Interviewer: The target is the ribosomal processing cysteine protease Prp from Eubacteriales: MICVRLYFKNYNLYRFRVEGHANYSRHGSDIVCAGVSTLVLTTINSIDAFLDETISINEQDEKKGIIDCTFLERENGVYNAQTTILLKSMVLGLESIEQKYGEYISIKKLKPKDFR

The starting binder is a nanobody, numbered sequentially along its chain: QVQLVESGGGLVQAGGSLRLSCAASGRTDGIFAMGWYRQAPGKQRELVAAILGRRITRYGDFVKGRFTISRGNAKNTVYLQMNSLSVEDTAVYYCAAGYKDLFSLDIATESKYAYWGQGTQVTVSS

Predicted starting complex, target first:
């Protein structure tokens, strides 16, 4: 199961964590893993290529499928509108995958009180 | 091939600062990840800081906000600003460079880096 944690501050995404299992069926889970990975990596690479965002990698592990990163300016309350729309696009895609493949992916939206 | 040349090492007192530079030359088109590793005598080489693309960064846990990696205007140069140095930071600091891989954010694993500099000594005295 892929677990997505989306961290919000002042209604803006500033960090996300994606972790999953490169686990079982060649159908279903492989399609979901590929879709999630492509969506997340394309979004990160697009932000880096086109926009001025400092992206800090908190953790990554290719075997465990872990990506955890923080957008430092957004963590400090500076919200670029173009970055916001790209991140909203990523979230929309992830939620669409969860709606169709909900047994393979779970998304949680967290605010400061939920981090404990 | 790609050649990496480090500079800026030397002797500094504890609490002091140094700025390391690494310049890449040769066939640098396709180099996307650059970073700094360090090795103290008798220890394994460890990640200090890495930068992928323009501003995707990763730091070793021991850095604790004291160091900052950045890229120069020409993209073939990386810098490591080192503040609040302590004797535990004494090591040879190596520059490393790796090719573009859009399907991975792993910039901490040594095998991702194809090219390595000869290293620059940093010595922190108490």
């Amino acid at each position: 199961m892929i677990c997505v944690r989306l961290y919000f501050k002042n209604y803006n995404l500033y960090r996300f964590r994606v972790e999953g299992h490169a686990n079982y069926s060649r159908h279903g889970s492989d399609i979901v893993c590929a879709g999630v990975s492509t969506l997340v990596l394309t979004t990160i690479n697009s932000i880096d290529a086109f926009l001025d965002e400092t992206i800090s990698i908190n953790e990554q592990d290719e075997k465990k499928g872990i990506i955890d990163c923080t957008f430092l300016e957004r963590e400090n309350g500076v919200y670029n509108a173009q970055t916001t729309i790209l991140l909203k696009s990523m979230v929309l895609g992830l939620e669409s995958i969860e709606q169709k493949y909900g047994e393979y992916i779970s998304i949680k939206k967290l605010k400061p009180k939920d981090f404990r | 091939q790609v050649q990496l040349v480090e500079s800026g090492g030397g002797l500094v007192q504890a609490g002091g600062s140094l700025r390391l530079s690494c310049a890449a030359s040769g066939r640098t088109d396709g180099i996307f990840a650059m970073g700094w590793y360090r090795q103290a005598p008798g220890k394994q080489r460890e990640l200090v800081a890495a930068i992928l693309g323009r501003r995707i960064t990763r730091y070793g846990d021991f850095v604790k906000g004291r160091f900052t990696i950045s890229r120069g205007n020409a993209k073939n140069t990386v810098y490591l600003q080192m503040n609040s140095l302590s004797v535990e930071d004494t090591a040879v600091y190596y520059c490393a460079a790796g090719y573009k891989d859009l399907f991975s954010l792993d910039i901490a694993t040594e095998s991702k880096y194809a090219y390595w500099g000869q290293g620059t000594q940093v010595t922190v005295s108490s």

Where do they meet?

Designer: The binder's CDR2 pairs with the target strand at I55 to I57, beside the target's acidic D48, D52 and E73. CDR3 reaches target helix residues L41, I44 and N45, and loop residue E62. All structures and outcomes here are computed, with no experimental check.

Interviewer: What does the binder substitution L102->H do?

Designer: L102 hydrogen-bonds to target N45 through its backbone. The modelled interface is about as good with histidine, so the start remains the incumbent, our best so far. The bond persists, presumably because it needs no particular side chain.

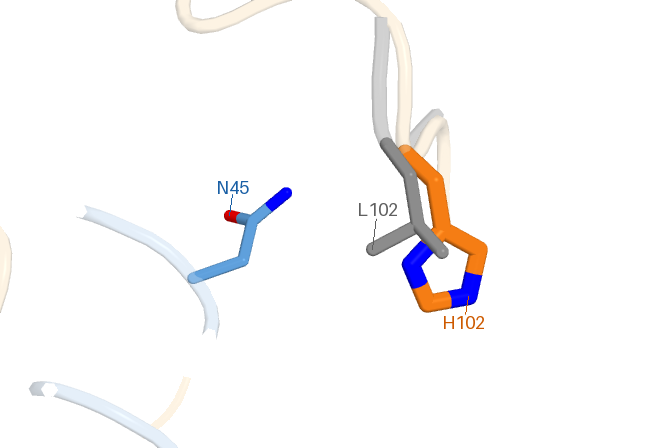
L102->H beside target N45, with the old side chain gray, the new one orange and the target blue. Each close-up shows one of several predicted models, with close polar atoms joined by dashes; a bond that most other predictions lack is treated as absent in the text.

Interviewer: And L52->P?

Designer: L52 only grazes target D48. The variant underperforms badly in silico and cannot be placed reliably on the target. Proline may distort the backbone leading into CDR2's contacts.

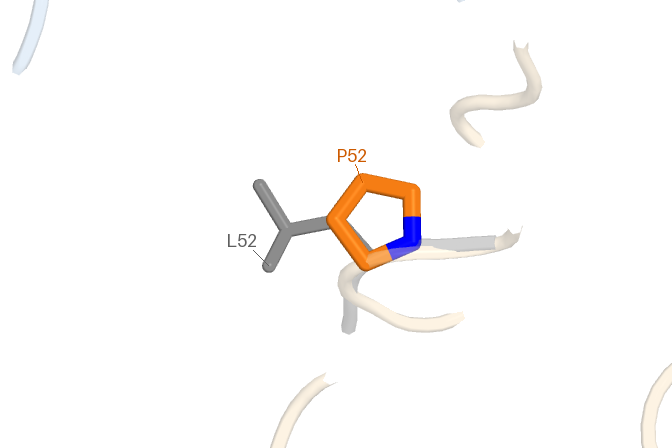
L52->P, with the variant laid onto the incumbent's pose.

Interviewer: What about R54->M + I56->M?

Designer: R54 hydrogen-bonds to the target backbone at D48, A49 and L51 and salt-bridges to D52. Binder I56 nestles among target I44, D48, I55 and I57. The pair is computed to be highly unfavorable, leaving no trustworthy pose. Methionine cannot reproduce arginine's hydrogen bonds or isoleucine's branched shape, so either could be responsible.

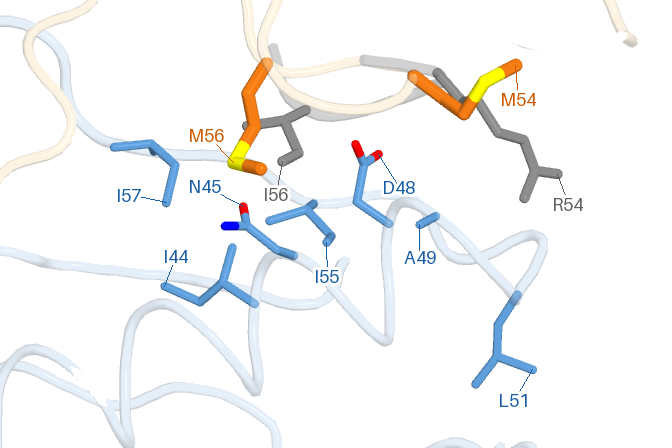
R54->M + I56->M with target I44, D48, A49, L51, I55 and I57.

Interviewer: How does R55->W + R58->Y fare?

Designer: R55 salt-bridges to target E73 and hydrogen-bonds to T54, while binder R58 rests on target I57. The modelled interface deteriorates sharply. Tyrosine keeps that packing, but tryptophan lies against target D48, D52 and E53 without either link, and binder R54 loses some contacts. A bulky, uncharged ring may suit this acidic patch poorly, though this step cannot separate the substitutions.

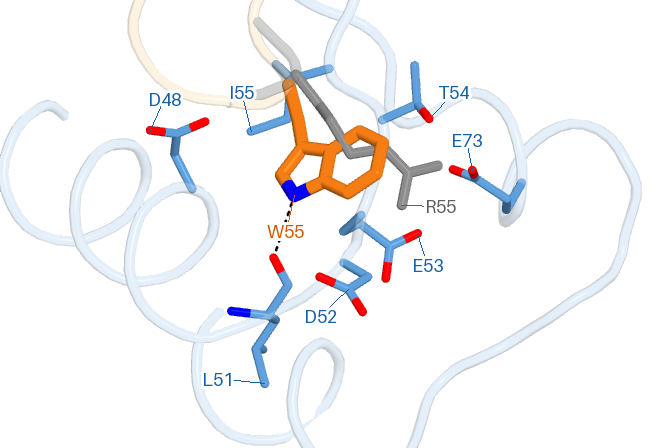
R55->W with target D48, D52, E53, T54 and E73.

Interviewer: And R55->K?

Designer: Besides its E73 bridge, the arginine leans on target E53 and T54. Lysine is computed to be neutral and is not kept. It retains the packing and bridges to target D52, which binder R54 releases. Another long, positive side chain apparently serves.

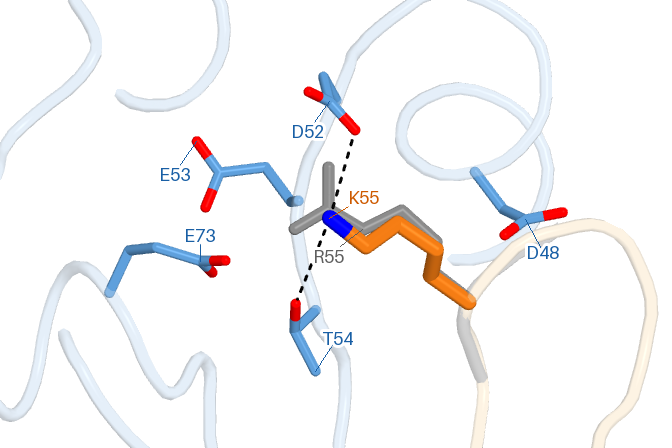
R55->K with target D52, E53, T54 and E73.

Interviewer: What about R55->G?

Designer: R55 also bonds through its backbone to target D48 and I55. Glycine underperforms by a wide margin in silico. It scarcely reaches those residues, and binder R54 loses bonds to the target backbone. The side chain probably helps seat the whole turn.

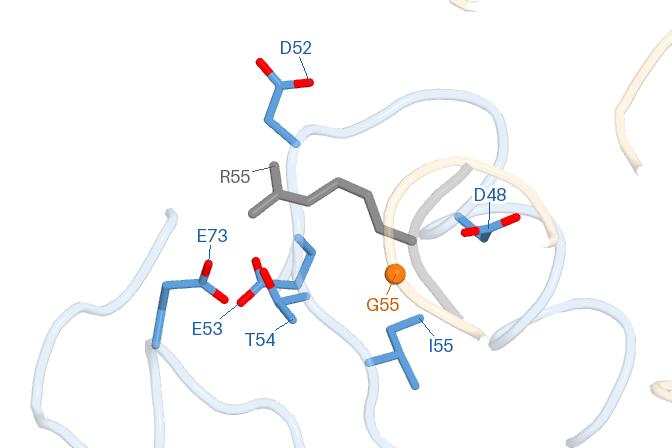
R55->G with target D48, T54, I55 and E73.

Interviewer: What happens with T57->V?

Designer: T57 pairs backbone to backbone with target I55 and I57. The modelled interface improves, making this the incumbent. Valine preserves the pairing and adds packing against target S56. Replacing a hydroxyl with a methyl likely gives a better fit while keeping the branching that strands favor.

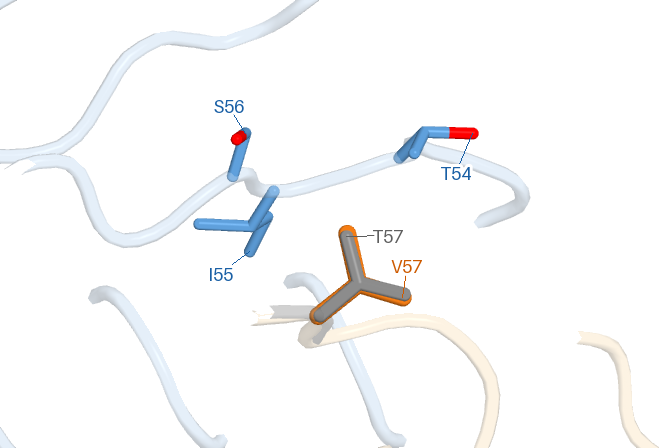
T57->V with target T54, I55 and S56.

Interviewer: And S104->Q?

Designer: S104 hydrogen-bonds to target E62. The variant performs about equally in silico, so serine stays. Glutamine makes the same bond, suggesting that polarity matters more than length.

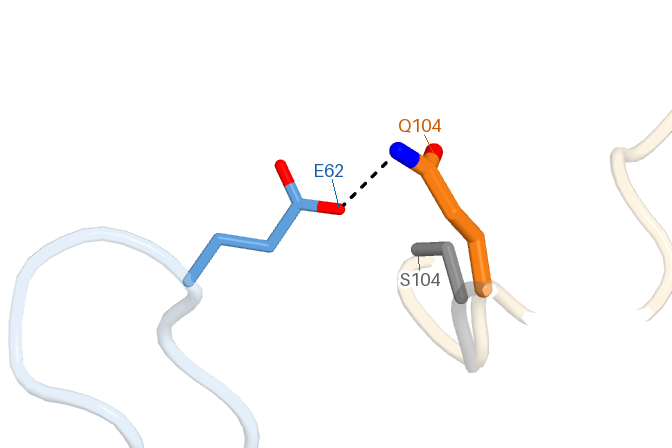
S104->Q beside target E62.

Interviewer: How about R55->G + I56->G?

Designer: R55 reaches target E73, and binder I56 covers target I44, I55 and I57. This step is computed to be strongly unfavorable. Backbone bonds to target D48 and I55 survive, but the side-chain contacts vanish. Adjacent glycines may also loosen the loop.

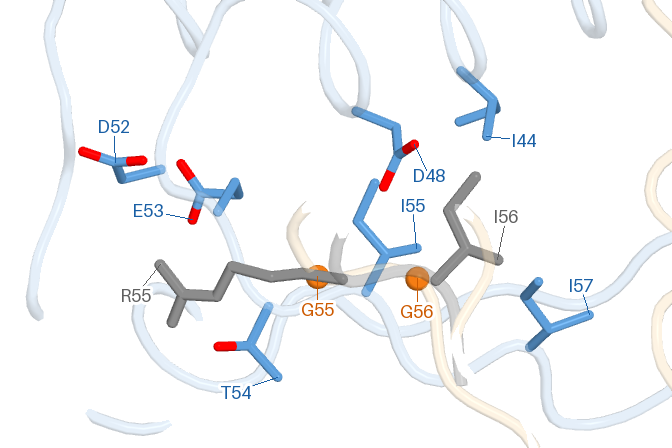
R55->G + I56->G with target I44, D48, T54, I55 and I57.

Interviewer: And R58->Y + D106->S?

Designer: R58 lies on target I57; binder D106 touches target Q60, near the like-charged E62. The modelled interface holds level, and neither is kept. Tyrosine maintains the packing and serine hydrogen-bonds to E62, but binder D101 now approaches that glutamate, perhaps offsetting the relief.

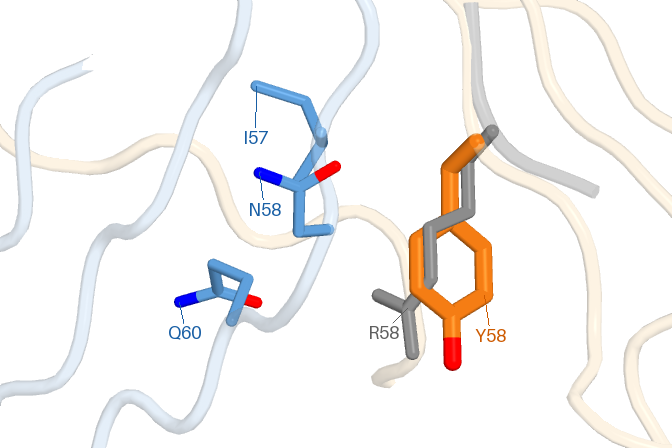
R58->Y with target I57, N58 and Q60.

Interviewer: What does I56->L + D106->G do?

Designer: I56 contacts target I44, D48, I55 and I57, and binder D106 touches target Q60. The pair underperforms in silico. Leucine trades packing on D48 for a backbone bond, and glycine's backbone bonds to target E62. Either substitution could carry the cost.

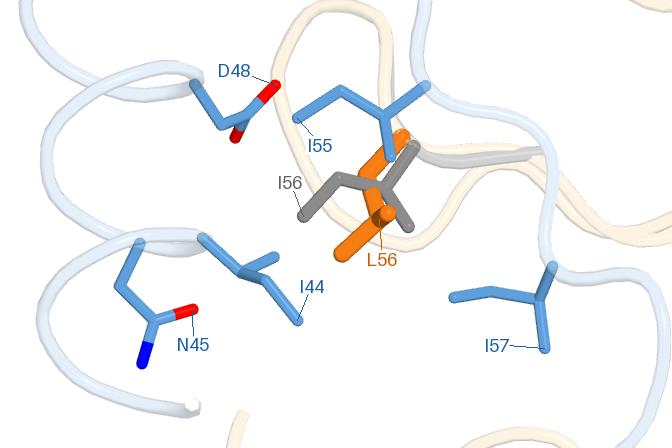
I56->L with target I44, D48, I55 and I57.

Interviewer: And I56->L alone?

Designer: The same isoleucine contacts are at stake, and the modelled interface deteriorates. Leucine still meets the target's isoleucines but again loses packing on D48. Greasiness alone seems insufficient; where the side chain branches probably matters.

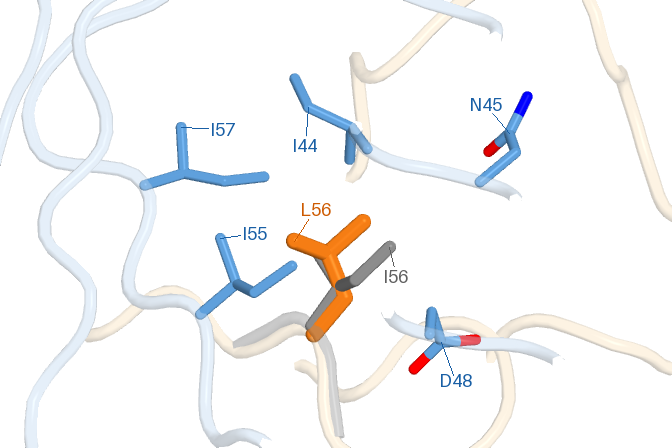
I56->L alone, among target I44, D48, I55 and I57.

Interviewer: What about F32->G?

Designer: F32, in CDR1, has no lasting contact with the target. Glycine is computed to be favorable and joins the incumbent. It makes no steady contact either, and binder R55 stops packing against target T54, so the contacts do not explain the gain.

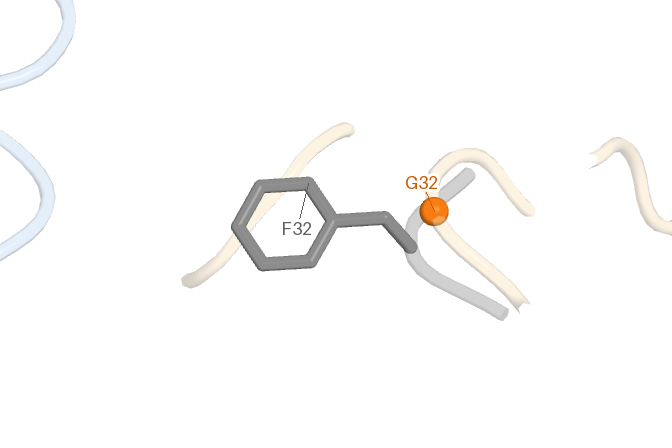
F32->G, with no target residue near enough to draw.

Interviewer: How does V57->I fare?

Designer: V57 pairs with the target strand and touches its S56. The result is a near tie in silico, so valine stays. Isoleucine additionally reaches target T54, but the smaller branched residue appears sufficient.

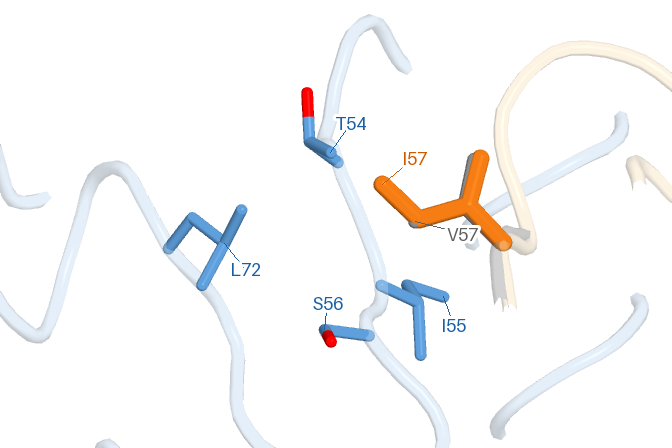
V57->I with target T54, I55, S56 and L72.

Interviewer: And R58->K?

Designer: R58 sits against target I57. The substitution is computed to make little difference and is dropped. Lysine packs there too, as tyrosine does, suggesting that this contact mainly needs a hydrocarbon surface.

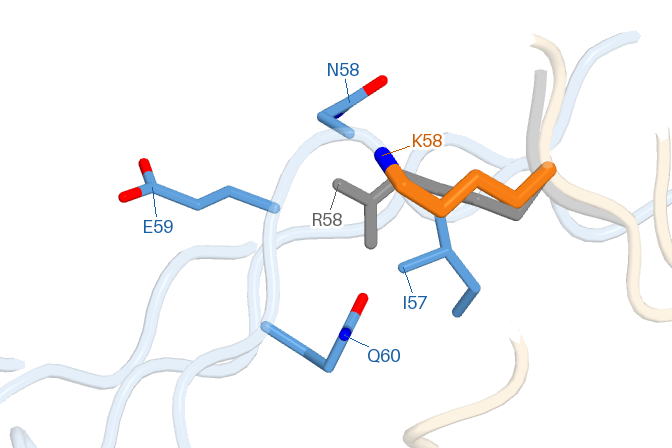
R58->K with target I57, N58, E59 and Q60.

Interviewer: What happens with K100->R + I107->M?

Designer: Neither CDR3 residue touches the target consistently. The pair outperforms the incumbent in silico and replaces it. Methionine settles on target I57 and arginine brushes N45, while binder D106 loses its packing on target Q60 and binder K112 its bridge to target E62. Extra hydrophobic coverage may help, but neither substitution is tested alone.

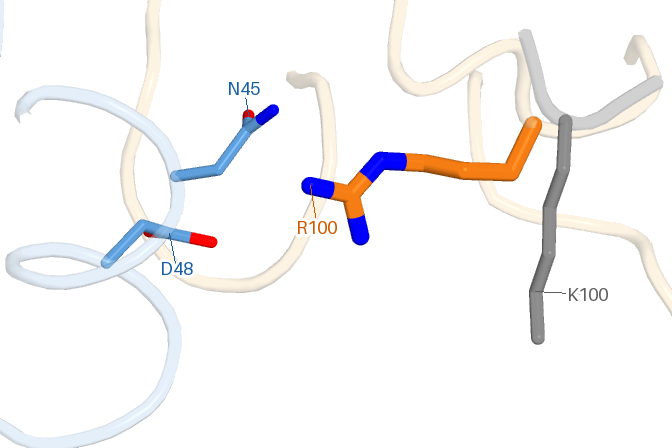
K100->R with target N45 and D48.

Interviewer: And S104->I?

Designer: Serine still hydrogen-bonds to target E62. With isoleucine, the modelled interface deteriorates. The new side chain packs against target I44, I57 and I67, but binder L105 leaves target L41 and I44, and binder L102 loses its bond to target N45. Isoleucine seems to compete for the hydrophobic patch and rearrange CDR3.

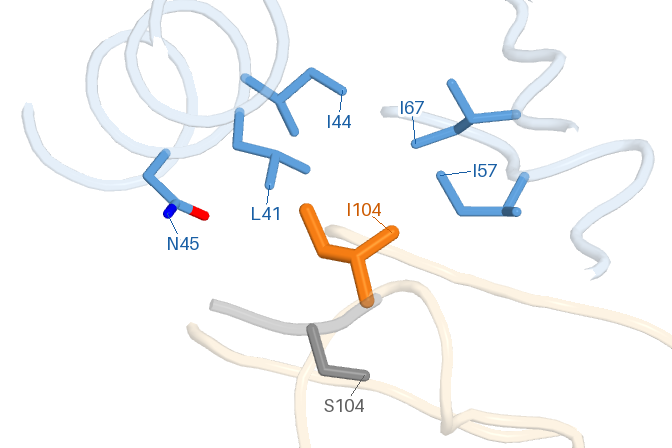
S104->I with target L41, I44, N45, I57 and I67, the old binder laid onto the new pose.

Interviewer: What about R55->L + D106->T?

Designer: R55 now bridges to target D52 and E73, while binder D106 only skims target Q60 and E62. The step is computed to be unfavorable. Threonine hydrogen-bonds to E62; leucine keeps the backbone bonds but loses the bridges and the bond to target T54. Lost charge would fit the other position 55 variants, though it is not isolated here.

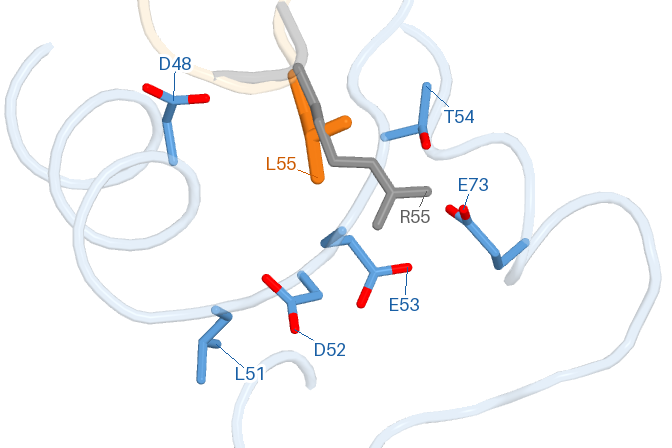
R55->L with target D52, E53, T54 and E73.

Interviewer: Which design comes out on top?

Designer: The one carrying F32->G + T57->V + K100->R + I107->M, which far outperforms the start in silico and has a confidently predicted interface: QVQLVESGGGLVQAGGSLRLSCAASGRTDGIGAMGWYRQAPGKQRELVAAILGRRIVRYGDFVKGRFTISRGNAKNTVYLQMNSLSVEDTAVYYCAAGYRDLFSLDMATESKYAYWGQGTQVTVSS

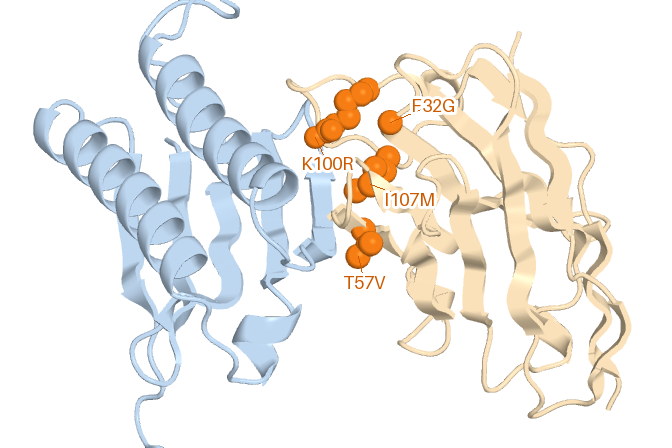
The whole final complex, with the target pale blue, the binder pale orange and side chains that differ from the start as orange spheres.

Interviewer: So what does this target want from a binder?

Designer: The predictions favor a CDR2 that pairs with the target strand and presents positive side chains to the acidic patch beside it. That means binder R54 bonding to the target backbone, arginine or lysine at 55, isoleucine at 56, and valine or isoleucine at 57. Position 58 appears more tolerant.

In CDR3, they favor a polar residue at 104 facing target E62, with binder L105 covering target L41, I44 and I67. Binder position 102 contributes through its backbone. R100 and M107 are favored as a pair, and so is glycine at 32 in CDR1, for reasons the contacts leave open.

They argue against proline at binder position 52, an uncharged residue at 55, leucine at 56, methionines at 54 and 56 together, and isoleucine at 104, where new packing comes at the expense of existing contacts.